# Fitting two helices to a VOC domain-containing protein

How does a small protein grip a surface that is part charged and part greasy? That is the problem posed by this site on a VOC domain-containing protein, where acidic, proline-rich loops border strands bearing leucine and valine.

The target: MIQVLTVTFDCADPYGLAEWWSRATGWPLVDSEPGDDAVQLDPPPDRPHQPPLLFLRVPEGKTAKNRVHLDVVPTDGRTRDEEVDRLIALGAKPYEDHRRPDGSGWMVLLDPEGNEFCVCRSPAERAAAEPAS

Our starting binder, a 66-residue miniprotein: SEEEIEALIRLLKKMILSLAKYIRRNGADPSADKAAVEKAREMRVFVMQLHHKYRIELFEVMKRNQ

All the structures and binding outcomes here are computed, not measured. Each step makes substitutions in the working design, the best so far, and is judged against it.

## Isoleucine 56 to valine

We begin on the binder's second helix, where Ile56 rests against the target's Pro48 and His49. With valine, predicted binding is unaffected. The shorter side chain only grazes those residues, suggesting that this contact contributes little. We keep isoleucine.

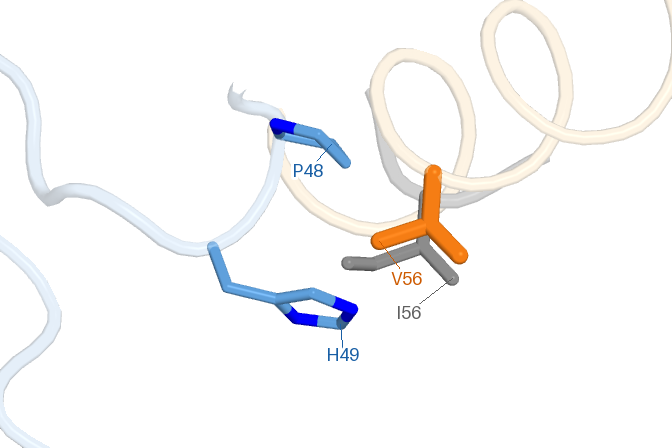
Isoleucine 56 to valine by the target's Pro48 and His49, with the old side chain gray, the new one orange and target residues blue. Dashes in these pictures mark polar contacts in a single prediction; the text follows the consensus of the predictions, so the two can differ.

## Leucine 17 to tryptophan, arginine 24 to tyrosine

On the first helix, Leu17 lies against the target's Ala38 and Val39, while Arg24 hydrogen-bonds to the backbone of target Arg57. The predicted effect is strongly unfavorable. No reliable bound structure emerges; the rings may be too bulky, but we cannot blame either separately.

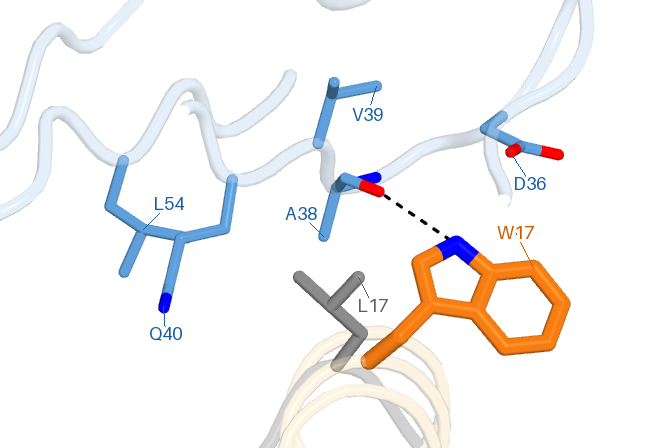
Leucine 17 to tryptophan near the target's Ala38, Val39 and Gln40.

## Lysine 14 to phenylalanine, methionine 48 to phenylalanine

Binder Lys14 leans on the target's Asp31, and Met48 on its Leu5. Make both phenylalanine, and predicted binding goes down. The binder's placement becomes uncertain. Losing a positive charge beside an aspartate could matter, as could stiffening position 48.

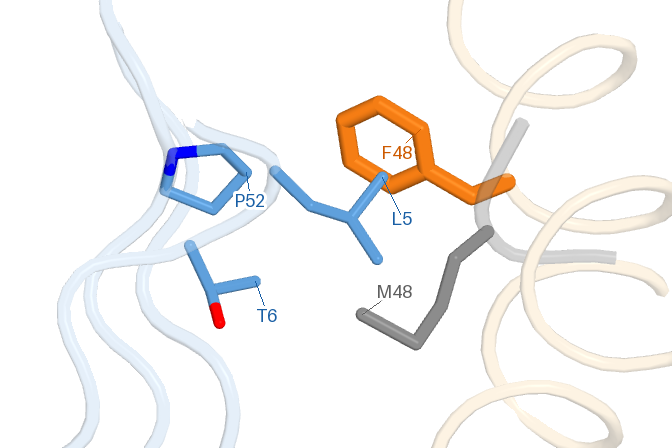
Methionine 48 to phenylalanine near the target's Leu5, Thr6 and Pro52.

## Lysine 14 to valine, phenylalanine 59 to threonine

Here Lys14, beside target Asp31, changes along with Phe59, which covers the target's Asp46 and Pro48. This is a weaker predicted binder, with no dependable docked arrangement. Both replacements are short and beta-branched, which may cost reach and helix stability.

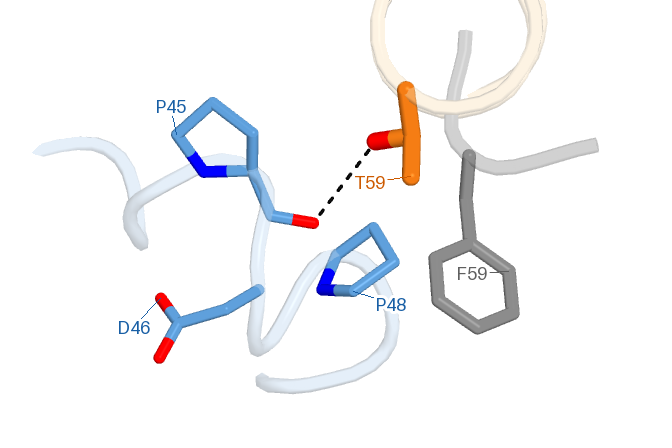
Phenylalanine 59 to threonine near the target's Pro45, Asp46 and Pro48.

## Lysine 14 to threonine, leucine 17 to tyrosine

These binder neighbors together span the target's Asp31, Ala38 and Val39. Modelled binding deteriorates sharply. Without a trustworthy complex, we can only suspect the lost charge, the larger ring, or both.

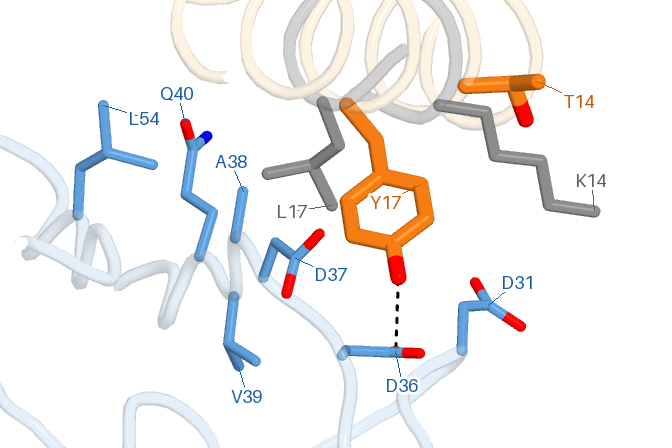
Lysine 14 to threonine and leucine 17 to tyrosine near the target's Asp31, Ala38 and Val39.

## Lysine 14 to histidine, leucine 17 to tryptophan

We change the same pair, over the same target patch. The predicted outcome is a steep decline, again without a settled position. Every aromatic at 17 has accompanied a large loss, hinting at limited room, though always with a second substitution. The starting sequence remains our working design.

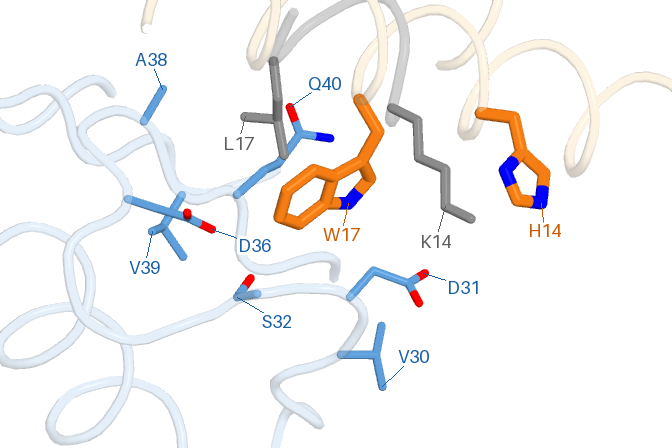
Lysine 14 to histidine and leucine 17 to tryptophan near the target's Asp31, Ala38 and Val39.

## Lysine 13 to arginine, arginine 24 to glutamine

Binder Lys13 touches the target's Gln40 and hydrogen-bonds to its backbone; Arg24 bonds to the backbone of target Arg57. Under this variant, the predicted interaction is favored, and we carry both substitutions forward.

Arg13 lies against the target's Val30 and forms salt bridges with Asp31 and Asp42. Gln24 preserves the backbone bond, and binder Lys21 pairs with target Asp36. Arginine's broad charged tip plausibly suits the paired acids, while glutamine may ease repulsion near Arg57. The credit stays with the pair.

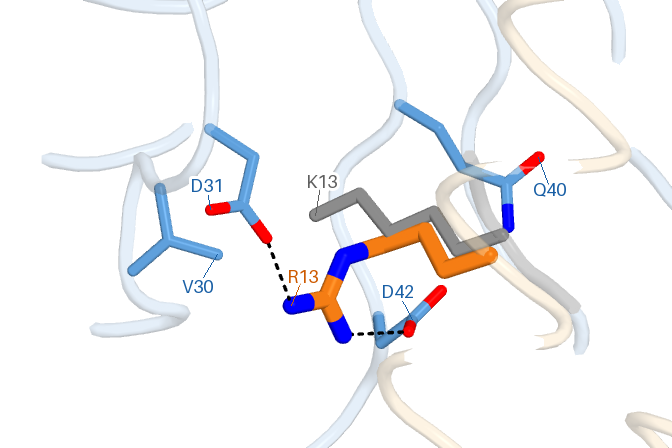
Lysine 13 to arginine among the target's Val30, Asp31, Gln40 and Asp42.

## Arginine 55 to glutamate, phenylalanine 59 to leucine

Binder Arg55 lies along the target's Pro43 and Pro48, hydrogen-bonding to the backbone of Pro48 and Gln50. Phe59 meets Asp46 and Pro48 in that same loop. The computed effect is heavily unfavorable, and no credible complex forms. Glutamate cannot donate those hydrogen bonds and brings negative charge to an acidic loop, making it the likelier culprit.

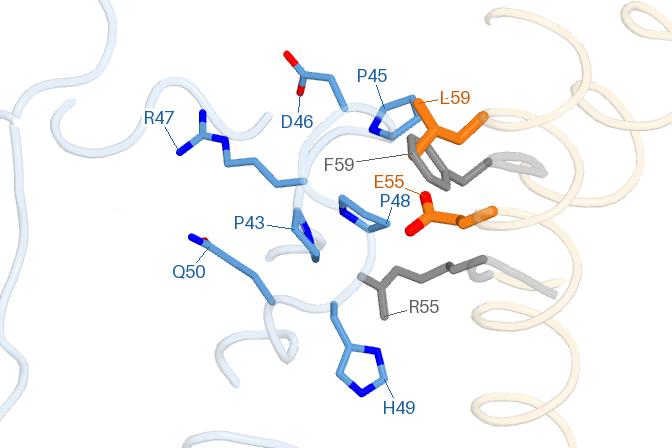
Arginine 55 to glutamate and phenylalanine 59 to leucine near the target's Pro43, Asp46, Pro48 and Gln50.

## Histidine 52 to phenylalanine

Binder His52 hydrogen-bonds to the target's Gln3 and touches both it and Leu5. Put phenylalanine here, and predicted binding goes up, so we keep it.

The new ring rests on Gln3 without the hydrogen bond. Binder Arg55 shifts its packing from target Pro48 to Pro52 and loses its bond to Gln50. These contacts do not readily explain the gain; perhaps a nonpolar ring is cheaper to bury.

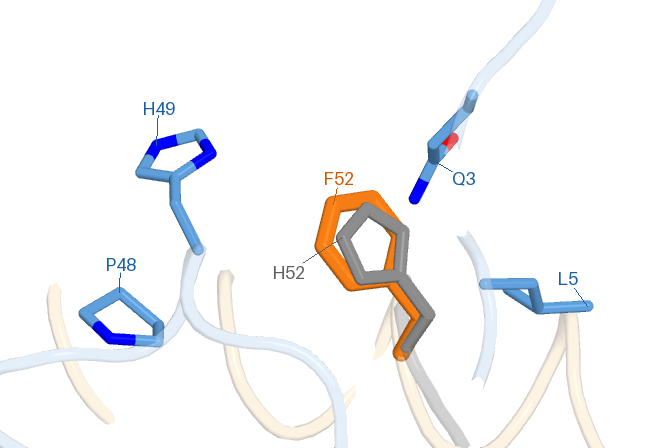
Histidine 52 to phenylalanine near the target's Gln3 and Leu5.

## Arginine 13 to proline, lysine 21 to isoleucine

Binder Arg13 bridges the target's Asp31 and Asp42, while Lys21 now only brushes Asp36 and Ala38. This is a much weaker predicted binder. Ile21 settles against the target's Asp37 and Ala38, but Pro13 hardly reaches Gln40 and Asp42. The lost salt bridges and a proline within the helix probably outweigh the new packing.

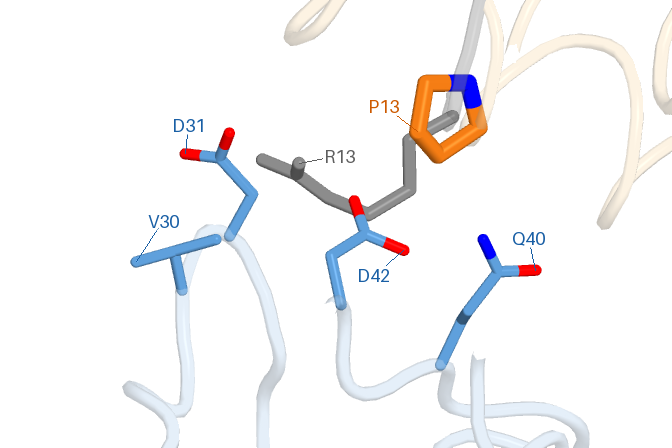
Arginine 13 to proline near the target's Asp31, Gln40 and Asp42.

## Arginine 44 to glutamine, phenylalanine 59 to proline

Binder Arg44 skims the target's Leu54 and Leu56, and Phe59 sits on Asp46 and Pro48. Predicted binding deteriorates. Gln44 makes no lasting contact, Pro59 meets the target's Pro45 and Pro48, and binder Met48 leaves target Thr6. Proline may distort the helix, though the glutamine could contribute.

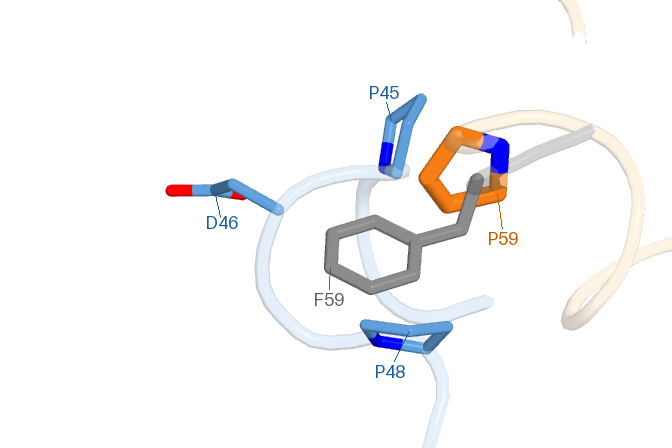
Phenylalanine 59 to proline near the target's Pro45, Asp46 and Pro48.

## Lysine 21 to arginine

We return to binder Lys21, lightly touching the target's Asp36 and Ala38. The predicted outcome is essentially no change. Arginine makes a salt bridge with Asp36 and a hydrogen bond to the Ala38 backbone, but these may only replace bonds to water. Lysine stays.

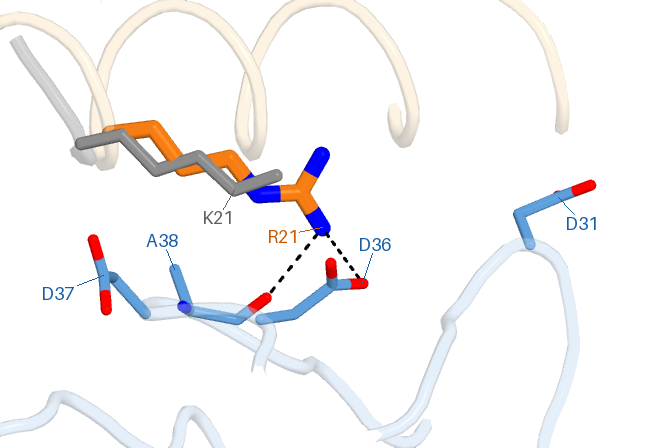
Lysine 21 to arginine near the target's Asp36 and Ala38.

## Leucine 17 to arginine, arginine 55 to isoleucine

Binder Leu17 covers the target's Ala38, Val39 and Gln40. Arg55 lies against Pro43 and Pro52 and bonds to the Pro48 backbone. Under this variant, the modelled interaction is strongly disfavored, with no convincing placement. Putting charge on a largely nonpolar patch and removing a hydrogen-bond donor could each be costly.

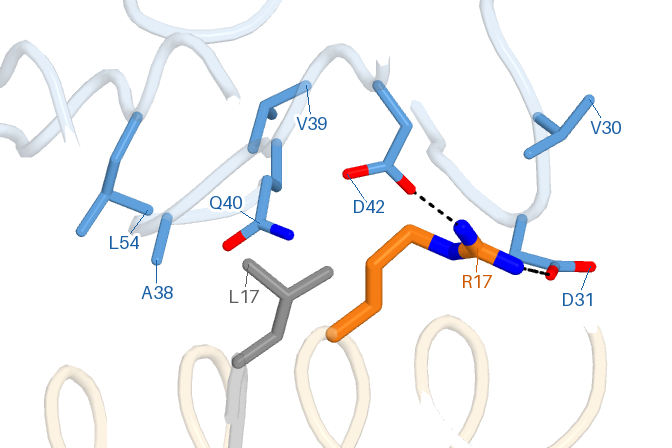
Leucine 17 to arginine near the target's Ala38, Val39 and Gln40.

## Methionine 48 to glutamine

Binder Met48 rests on the target's Leu5 and Thr6. The predicted effect of glutamine is favorable, and it joins the working design.

Gln48 still touches Leu5 and now hydrogen-bonds to the target's Thr6 and Gln40. Binder Gln49 also meets Leu5, and His51 closes against target Asp42. This spot seems to suit a slender side chain with a polar tip.

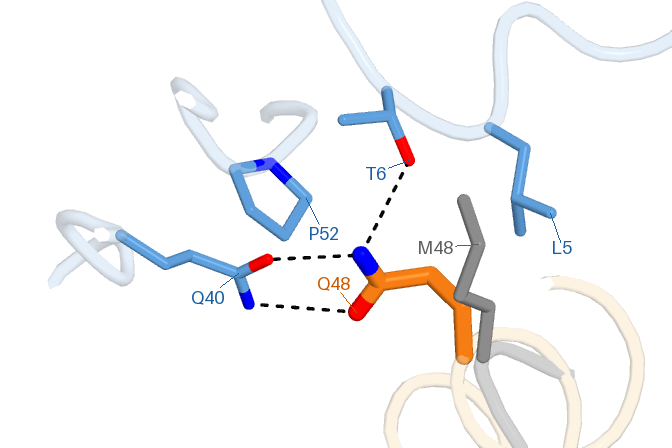
Methionine 48 to glutamine near the target's Leu5, Thr6 and Gln40.

## Serine 18 to alanine, glutamine 49 to methionine

Binder Ser18 has no persistent target contact, while Gln49 touches the target's Leu5. Make these substitutions, and predicted binding rises. Both are kept.

Met49 offers Leu5 a greasier partner, and Ala18, still out of contact, may stabilize its helix; we cannot separate their contributions. Binder Leu17 also reaches target Asp31, while Gln48 loses its bond to target Thr6.

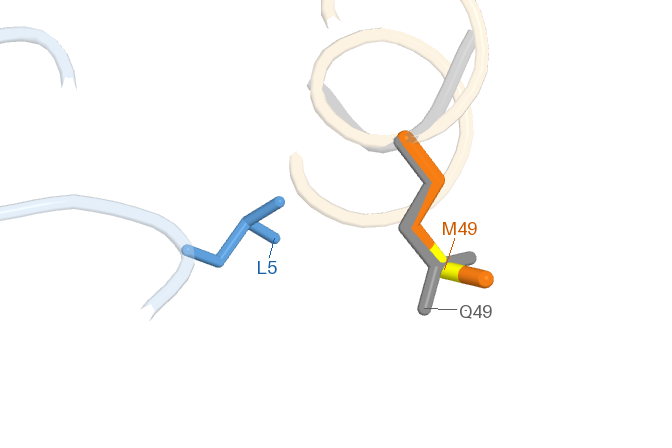
Glutamine 49 to methionine beside the target's Leu5.

## Histidine 51 to asparagine

Binder His51 presses against the target's Asp42 and hydrogen-bonds to it. Asparagine gives a weaker predicted binder. It only grazes the target's Gln40 and Asp42, apparently too short to hold the bond. A new salt bridge from binder Arg25 to target Asp37 does not compensate.

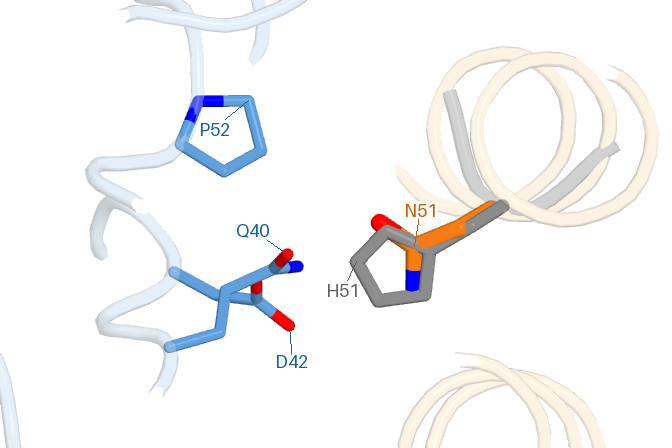
Histidine 51 to asparagine near the target's Gln40 and Asp42.

## Lysine 14 to arginine, valine 45 to alanine

Binder Lys14 rests on the target's Asp31, and Val45 is barely within reach of its Leu5. Predicted binding holds steady, so we adopt neither. Arg14 forms a salt bridge with Asp31, and Ala45 remains marginal. Unlike the earlier replacements at 14, arginine keeps the charge, which may be why it is tolerated.

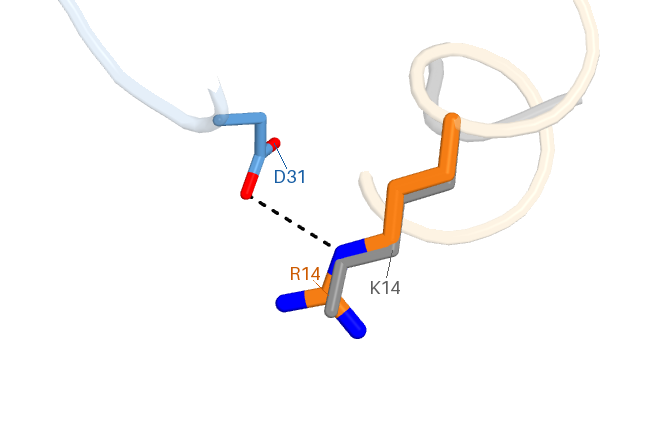
Lysine 14 to arginine beside the target's Asp31.

## Phenylalanine 59 to leucine

Now binder Phe59, over the target's Asp46 and Pro48, changes alone. The computed outcome is no appreciable change, and phenylalanine stays. Leucine retains only the Pro48 contact, which seems sufficient. That points to glutamate at 55 as the main cause of the earlier paired loss.

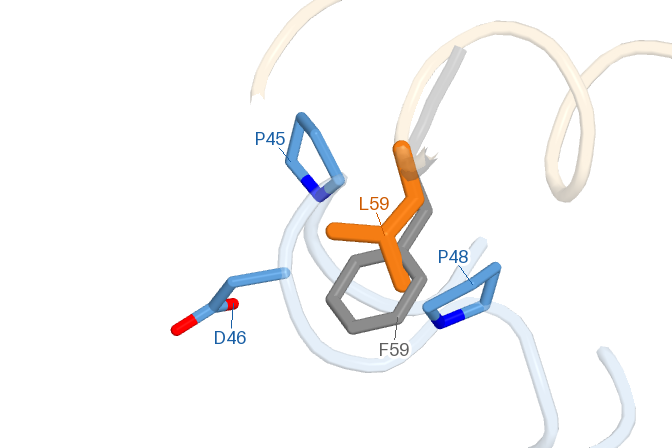
Phenylalanine 59 to leucine near the target's Asp46 and Pro48.

## Arginine 55 to threonine

Binder Arg55 lies against the target's Pro43 and Pro52 and bonds to the Pro48 backbone. Under the threonine variant, the predicted interaction is greatly disfavored. Threonine touches only Pro48, with no backbone bond. Alongside the glutamate and isoleucine variants, this suggests the loop needs arginine's reach and donor tip.

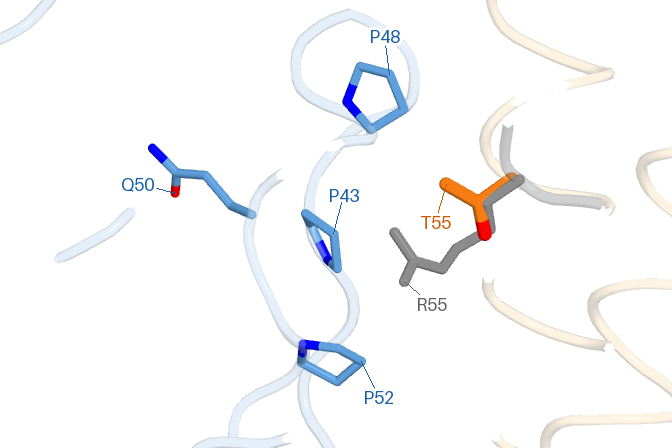
Arginine 55 to threonine near the target's Pro43, Pro48 and Pro52.

## What this target wants

The best design carries Arg13, Ala18, Gln24, Gln48, Met49 and Phe52. It is predicted to bind far better than the start, with a confidently modelled interface.

Its sequence: SEEEIEALIRLLRKMILALAKYIQRNGADPSADKAAVEKAREMRVFVQMLHFKYRIELFEVMKRNQ

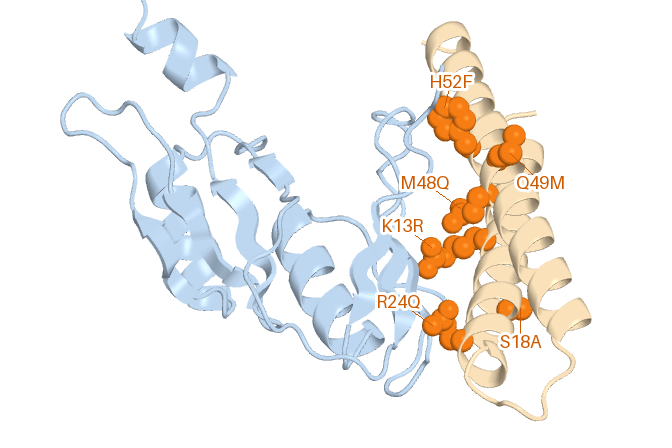
The final complex, with the target pale blue, the binder pale orange and side chains that differ from the start as orange spheres.

On the first helix, the predictions favor positive charge facing the target's acids: Arg13 between Asp31 and Asp42, and lysine or arginine at 14 and 21. They also favor Leu17 over the target's Val39 and Gln40, and Gln24 bonding to the backbone of its Arg57. Most of this evidence comes from paired substitutions.

On the second helix, single substitutions support Arg55 reaching into the target's proline-rich loop, His51 bonding to its Asp42, Gln48 between its Leu5 and Gln40, and Phe52 against its Gln3. Binder Met49 adds nonpolar cover for Leu5, while positions 56 and 59 accept somewhat smaller hydrophobic side chains.

The predictions argue against shortening 51 or 55 and, less directly, against aromatics or arginine at 17, losing the charge at 14, and prolines within the helices. An extra salt bridge alone does not guarantee better predicted binding.